# Varying a helical minibinder against a Bacillus DUF4183 protein

The surface covered by this binder was a patch of short strands and connecting loops on a DUF4183 domain-containing protein from the Bacillus cereus group. It mixed hydrophobic side chains with threonines, a glutamate and accessible backbone. The 94-residue minibinder lay across it with its first two helices.

Target sequence: MKKRNIQHINNASHLQSIGPTFPPFVTPHPRILKSDNLIYFALGNGKKMVFTNSDAIPQLSTSKILSSQEYSYANLFINGFLQPTVLYTIEKGCLILLTNEAPSVNVPVMLQFIVNYI

Starting binder sequence: DNKEILKVIKNIIKKLKKLLKGKGTKQEQRKVIKQLKNLAKYIIEENNSKALKKIFKKVKKTIKKFKKNEDKKYLKELIKLLKEAEKYLEKYKN

A model of the two together, with the target as the first chain:
Amino acid sequence: MKKRNIQHINNASHLQSIGPTFPPFVTPHPRILKSDNLIYFALGNGKKMVFTNSDAIPQLSTSKILSSQEYSYANLFINGFLQPTVLYTIEKGCLILLTNEAPSVNVPVMLQFIVNYI
Amino acid sequence: DNKEILKVIKNIIKKLKKLLKGKGTKQEQRKVIKQLKNLAKYIIEENNSKALKKIFKKVKKTIKKFKKNEDKKYLKELIKLLKEAEKYLEKYKN
């Protein structure tokens, strides 16, 4: 019996073939991988383009500003809007905005860090 | 805080050295220069150290010259200034 290559199945129907008989394709039970959703939350003041760990609102934050080695990917939201990565840099403990204007007073600045475990 | 600034400076030096070797894109160059410009503004306005502010005022002037004429000598000068800032911060980090 030929071993089926899973790569061909991404778009495939689960219809059983005719001809030489193959066993029915049985997908394994889905598994949910553990991930963390970590939040650094701060507020704009109309002037600030550099945000550090000391700017965090601790009641709304579950994380410091992580380095690229500490997360799978990150999202920056300003006033709830996802920012393109060309508009900021993240270093450990330091977010630097490259936007044209600083976030206004009390505008939410939120970094979301997704950490996937394998 | 000075520990976090030190780490940012070290990473910017690495990026500038990559550009000096001709290994960066124009987009990467604009990004790191803007990163450094915004860091310099933050230090000049918020940092308590007169010495560090002096270094970053020179950084701002050198960035202005680099934007006018993208000569590699200005990348070398930026690296030199940032290494001075690094040495200062290593001595006085909290």

All structures and outcomes here were computed, and none was measured in a laboratory.

Binder helix 1 ran past the target's Glu91, Lys92, Gly93 and Cys94. Helix 2 reached the target's Thr85, Thr89, Ile96, Leu97, Leu98 and Val50. Each variant was made from and compared with the current lead, the best design so far, which at first was the starting design.

## K31R/L39F

K31R/L39F left computed binding about level, and the lead stayed. On binder helix 2, Lys31 had hydrogen-bonded to the backbone of target Thr85. Arg31, with its broader spread of donors, also reached the backbone of Val86 and Tyr88, but stopped packing against Thr89. Phe39 rested on target Ile96 as Leu39 had. Elsewhere, binder Lys15 lost its salt bridge to target Glu91.

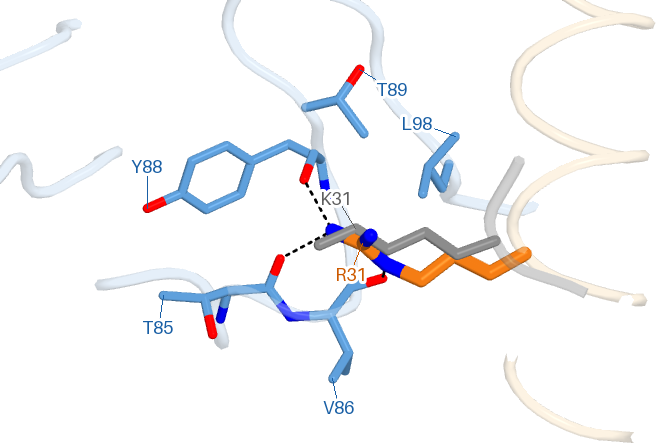
K31R near target Thr85, Val86 and Tyr88, with the old side chain gray, the new one orange and the target's residues blue. In every panel, a dashed line is a polar contact in that particular model; only those that persist from model to model count as bonds in the text.

## Q35S/Y42V

Q35S/Y42V brought a large predicted loss. Binder Gln35 had hydrogen-bonded to target Thr89, and binder Tyr42 had lain against target Val50. With both shortened, the binder could not be placed reliably. Lost reach was a plausible cause, though neither mutation could be singled out.

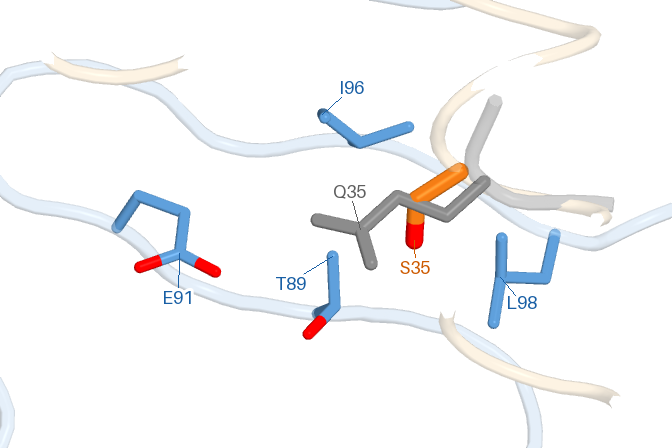
Q35S beside target Thr89, Glu91, Ile96 and Leu98.

## E4L/K31R

E4L/K31R was expected to be a much weaker binder. On helix 1, Leu4 touched target Gly93 just as Glu4 had, while Arg31 bonded to the backbone of target Thr85 and Tyr88. The contacts offered no clear explanation, but arginine had been tolerated alongside L39F, so suspicion fell on the leucine.

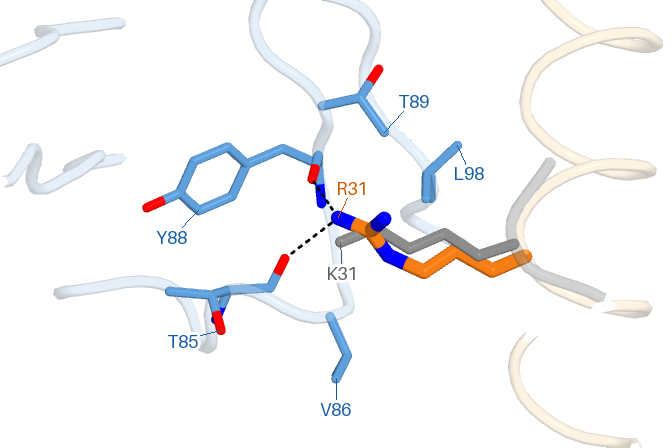
K31R with target Thr85, Val86, Tyr88, Thr89 and Leu98.

## L39H/Y42A

Computed binding fell sharply with L39H/Y42A, and no dependable pose emerged. Binder Leu39 and Tyr42 had covered target Ile96 and Val50. A polar histidine and a tiny alanine probably made a poor cover for these hydrophobic side chains.

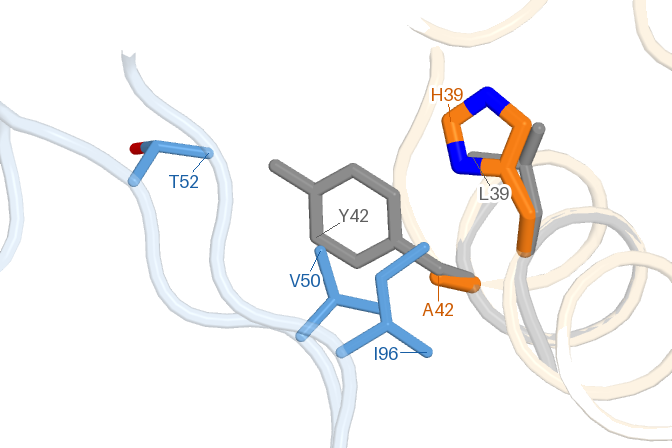
L39H/Y42A laid onto the earlier design's pose, near target Val50, Thr52 and Ile96.

## K31V/K34T

K31V/K34T ranked far worse. The binder's lysines had donated hydrogen bonds to the target backbone, Lys31 at Thr85 and Lys34 at Leu98. Val31 and Thr34 still touched Leu98 but made neither bond. Both are also branched close to the backbone, which helices tend to disfavor.

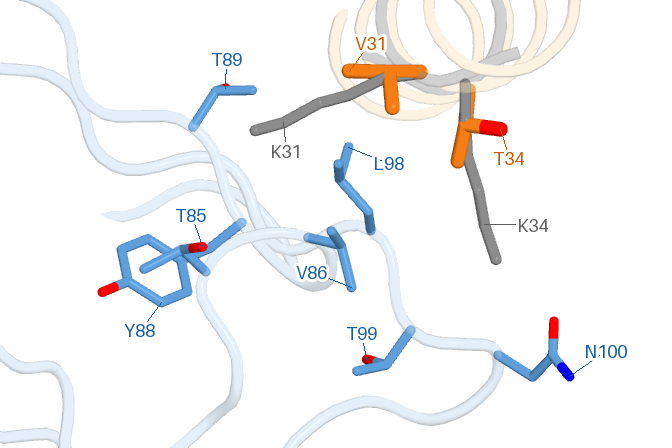
K31V/K34T near target Thr85, Thr89 and Leu98.

## E4Y/N11R

E4Y/N11R was expected to hurt considerably. Binder Tyr4 kept the contact with target Gly93 and added a hydrogen bond to Asn53. On the same helix, Arg11 replaced Asn11's hydrogen bond to target Glu91 with a salt bridge. These attractive-looking contacts did not account for the result.

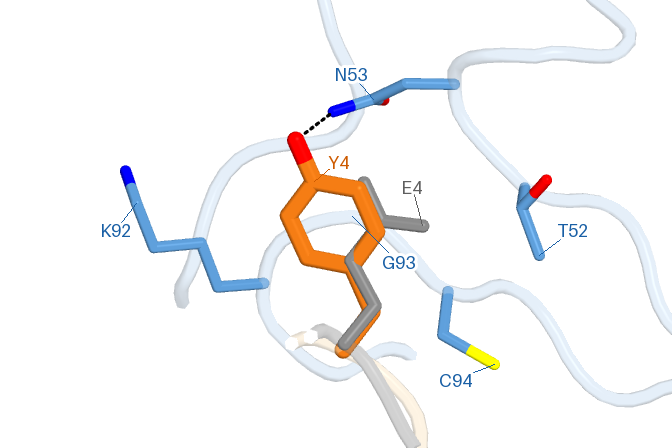
E4Y among target Thr52, Asn53 and Gly93.

## N11D/Q27V

The N11D/Q27V variant ranked worse. Binder Asp11 put a negative charge beside target Glu91, where Asn11 had made a hydrogen bond, so repulsion was a likely contributor. On helix 2, Gln27 had only grazed target Val86, and Val27 found no lasting contact.

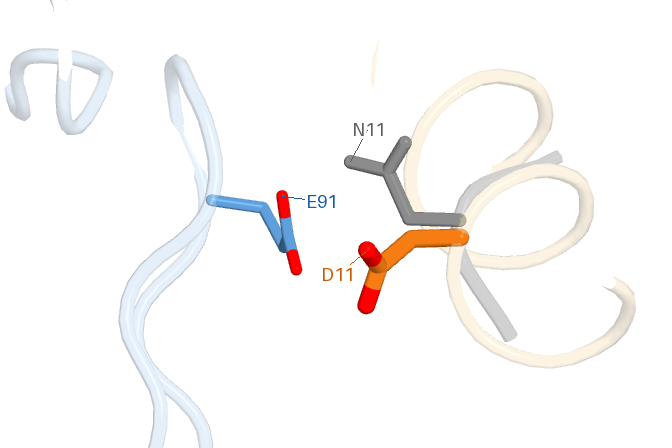
N11D next to target Glu91.

## E4V/Y42I

With E4V/Y42I came a steep predicted loss, and the binder's placement became uncertain. The original residues had touched target Gly93 and Val50, respectively. Hydrophobic replacements were not enough, perhaps because these short, branched side chains lacked the reach.

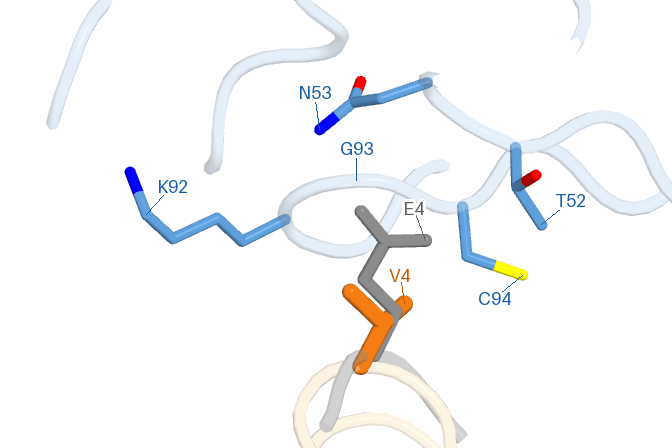
E4V laid onto the earlier design's pose, near target Thr52, Gly93 and Cys94.

## D1E/Y42R

Computed binding went down with D1E/Y42R. At the binder's N-terminus, Glu1 leaned on target Thr52, which Asp1 had only brushed. Arg42 kept Tyr42's contact with target Val50, bonded to its backbone and formed a salt bridge with Asp55, but also approached the positive Lys48. That repulsion, or the loss of binder Asn11's bond to target Glu91, may have outweighed the additions.

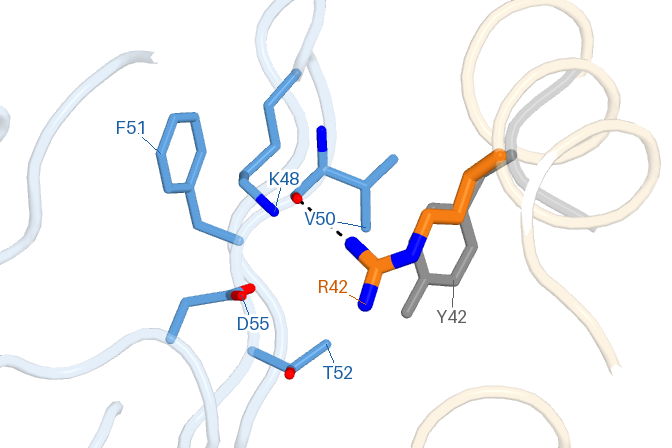
Y42R with target Lys48, Val50 and Asp55.

## D1Q/N11K

D1Q/N11K was expected to be a weaker binder. Gln1 had no persistent partner, and Lys11 exchanged Asn11's hydrogen bond for a salt bridge with target Glu91. As with arginine, an opposite charge here came without a predicted benefit, possibly because exposed ion pairs compete with water.

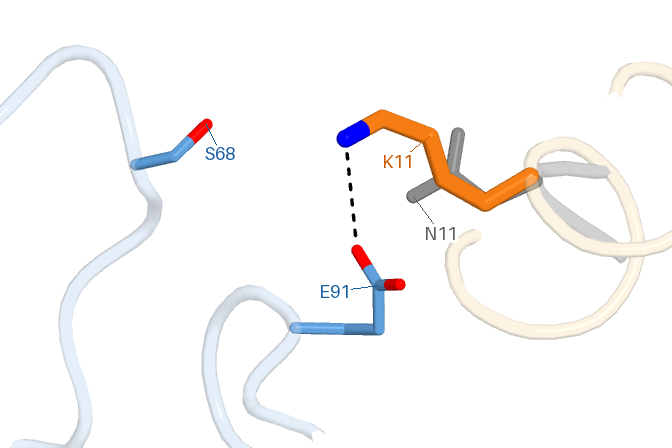
N11K near target Ser68 and Glu91.

## E4Q/Q35E

E4Q/Q35E gave a predicted loss. Binder Gln4 stayed against target Gly93, while Glu35 kept Gln35's bond to target Thr89 and also touched Leu98. However, binder Lys31 let go of target Thr85 and Thr89, and the salt bridge from binder Lys15 disappeared. The new charge may have disturbed its neighbors.

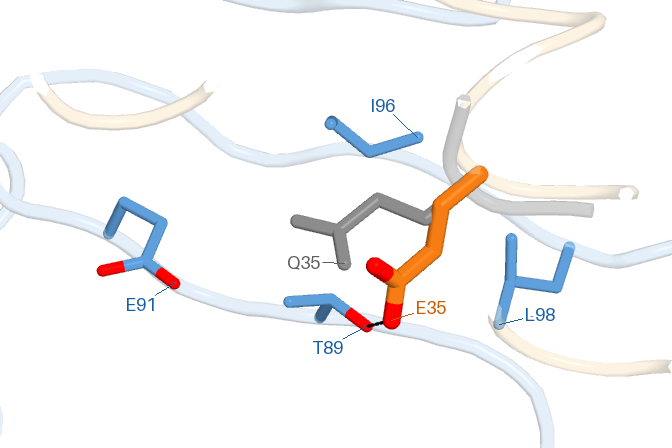
Q35E beside target Thr89, Glu91 and Leu98.

## K34I/E45D

K34I/E45D made little difference to the ranking and was not kept. Binder Ile34 packed against target Leu98 without Lys34's backbone hydrogen bond, suggesting that this bond was dispensable. At the far end of helix 2, Asp45 gave up Glu45's marginal contact with target Lys47.

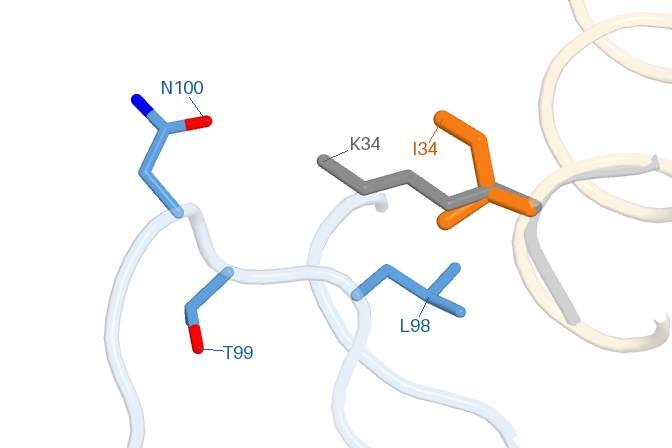
K34I near target Leu98, Thr99 and Asn100.

## D1S/L39E

Computed binding dropped a long way with D1S/L39E. Neither new residue held a steady target contact, and the pose shifted, with binder Glu4 leaving target Gly93 and binder Val8 leaving Glu91 and Cys94. Since Asp1 had contributed little, the likelier cause was a charge where Leu39 had met the hydrophobic target Ile96.

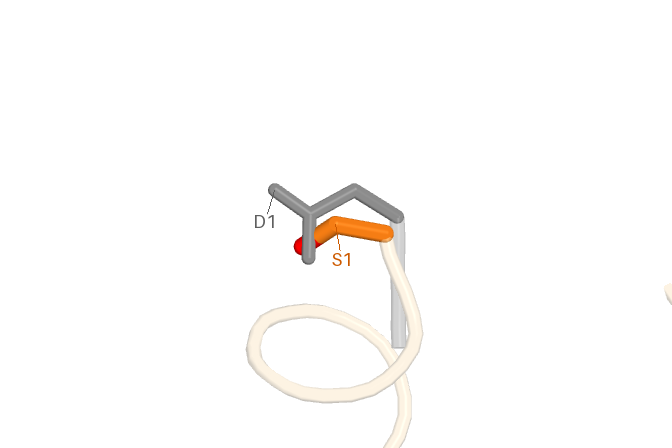
D1S, with the old binder laid onto the new pose and no target residue near enough to draw.

## E4Q/K34R

E4Q/K34R ranked much worse. Binder Gln4 still touched target Gly93, and Arg34 reproduced Lys34's packing and backbone bond at target Leu98. Binder Lys15 lost its salt bridge, but that had also happened in K31R/L39F without penalty, so the drop remained unexplained.

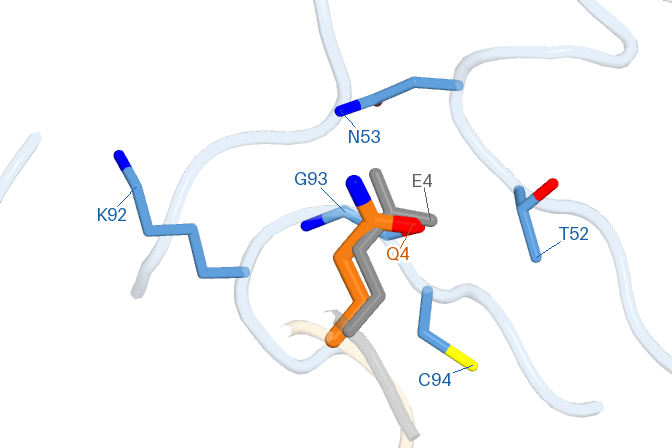
E4Q near target Lys92, Gly93 and Cys94.

## E4L/N11Q

A large predicted loss followed E4L/N11Q. The variant had no trustworthy pose, leaving the original contacts with target Gly93 and Glu91 in doubt. Both variants carrying binder Leu4 had now fared badly, although the longer amide at position 11 could have contributed.

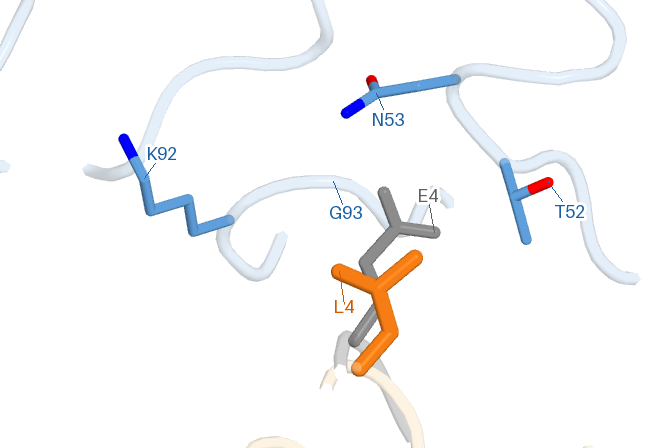
E4L with target Thr52, Asn53, Lys92 and Gly93.

## E4M/N11S

E4M/N11S produced a predicted gain and became the current lead. Where binder Glu4 had touched only target Gly93, Met4 also packed against Thr52 and Cys94. Its flexible, unbranched, nonpolar chain may have fitted where leucine, valine, tyrosine and glutamine had not. Binder Ser11 kept the hydrogen bond to target Glu91 with less bulk than asparagine. The two contributions could not be separated.

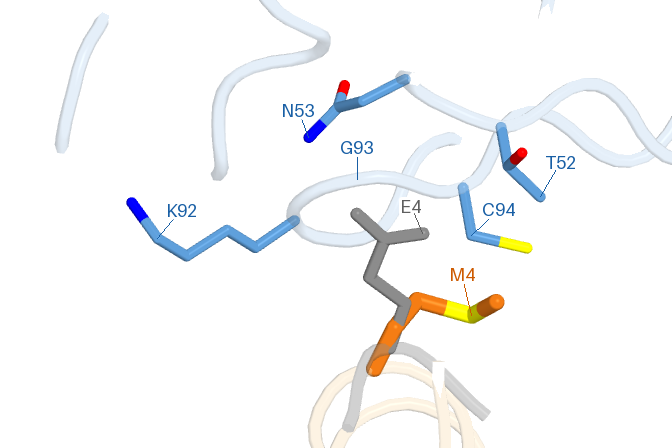
E4M among target Thr52, Gly93 and Cys94.

## K31R/F56M

Added to E4M/N11S, K31R/F56M raised computed binding and gave a new lead. Binder Arg31 extended Lys31's backbone bonding from target Thr85 to Val86 and Tyr88, while giving up contact with Thr89. Binder Lys34, Gln35 and Tyr42 also picked up target Thr99, Ile96 and Thr52, respectively.

Position 56, on binder helix 3, had no steady target contact before or after, so any effect was presumably indirect. Earlier variants with K31R had ranked level or far worse, so arginine alone could not be credited.

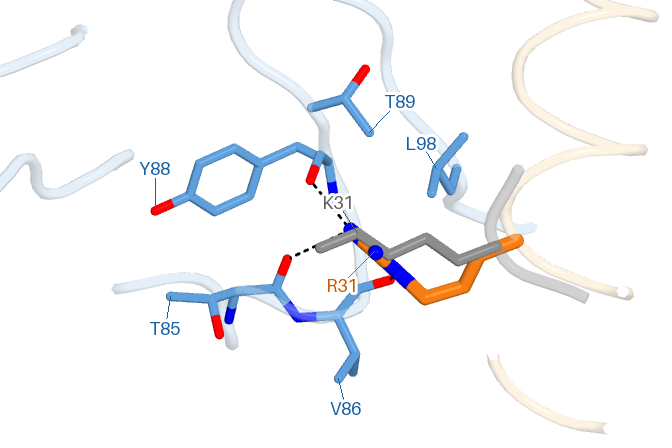
K31R facing target Thr85, Val86 and Tyr88.

## K34M/L39F

K34M/L39F ranked about even with the current lead, which was retained. Binder Met34 stayed against target Leu98 but lost Lys34's backbone bonds to Leu98 and Thr99. Phe39 spread from target Ile96 onto Cys94, and binder Glu46 formed a salt bridge with target Lys48. These changes may have offset one another, or each mattered little.

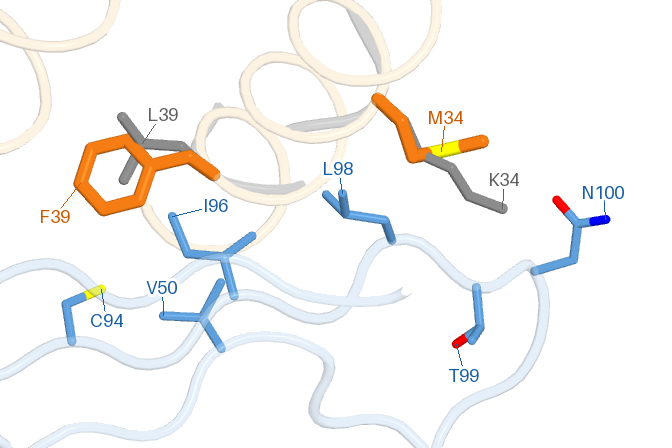
K34M/L39F near target Cys94, Ile96, Leu98 and Thr99.

## The final design

The best design carried E4M/N11S/K31R/F56M. It ranked far better than the start, and its interface was predicted with confidence.

Final binder sequence: DNKMILKVIKSIIKKLKKLLKGKGTKQEQRRVIKQLKNLAKYIIEENNSKALKKIMKKVKKTIKKFKKNEDKKYLKELIKLLKEAEKYLEKYKN

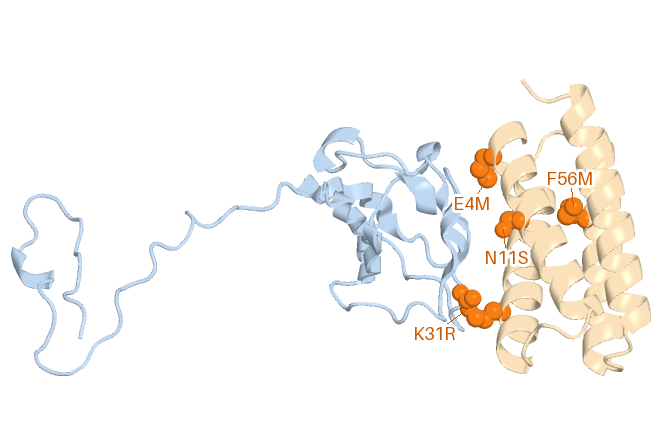
The final complex, with the target pale blue, the binder pale orange and the side chains that differ from the start as orange spheres.

## What this target wanted from a binder

On binder helix 1, the predictions favored methionine at position 4, against target Thr52, Gly93 and Cys94, together with a small, neutral hydrogen-bonding residue at 11 for target Glu91. Between them, binder Val8 packed against target Glu91 and Cys94.

On helix 2, they favored a long hydrogen-bond donor at 31 for the target backbone around Thr85, Gln35 for target Thr89, and leucine or phenylalanine at 39 over target Ile96. Binder Tyr42 covered target Val50 and Thr52, and every variant replacing it ranked lower. Binder Asn38 bonded to the backbone of target Leu97 but was never varied. Position 34 needed to pack against target Leu98, and lysine, isoleucine and methionine all appeared acceptable.

The predictions argued against charged or longer residues at 11, polar ones at 39, smaller ones at 42, and threonine or arginine at 34. Because mutations came in pairs, these preferences remained inferences. Extra hydrogen bonds and salt bridges were, on their own, a poor guide to predicted binding.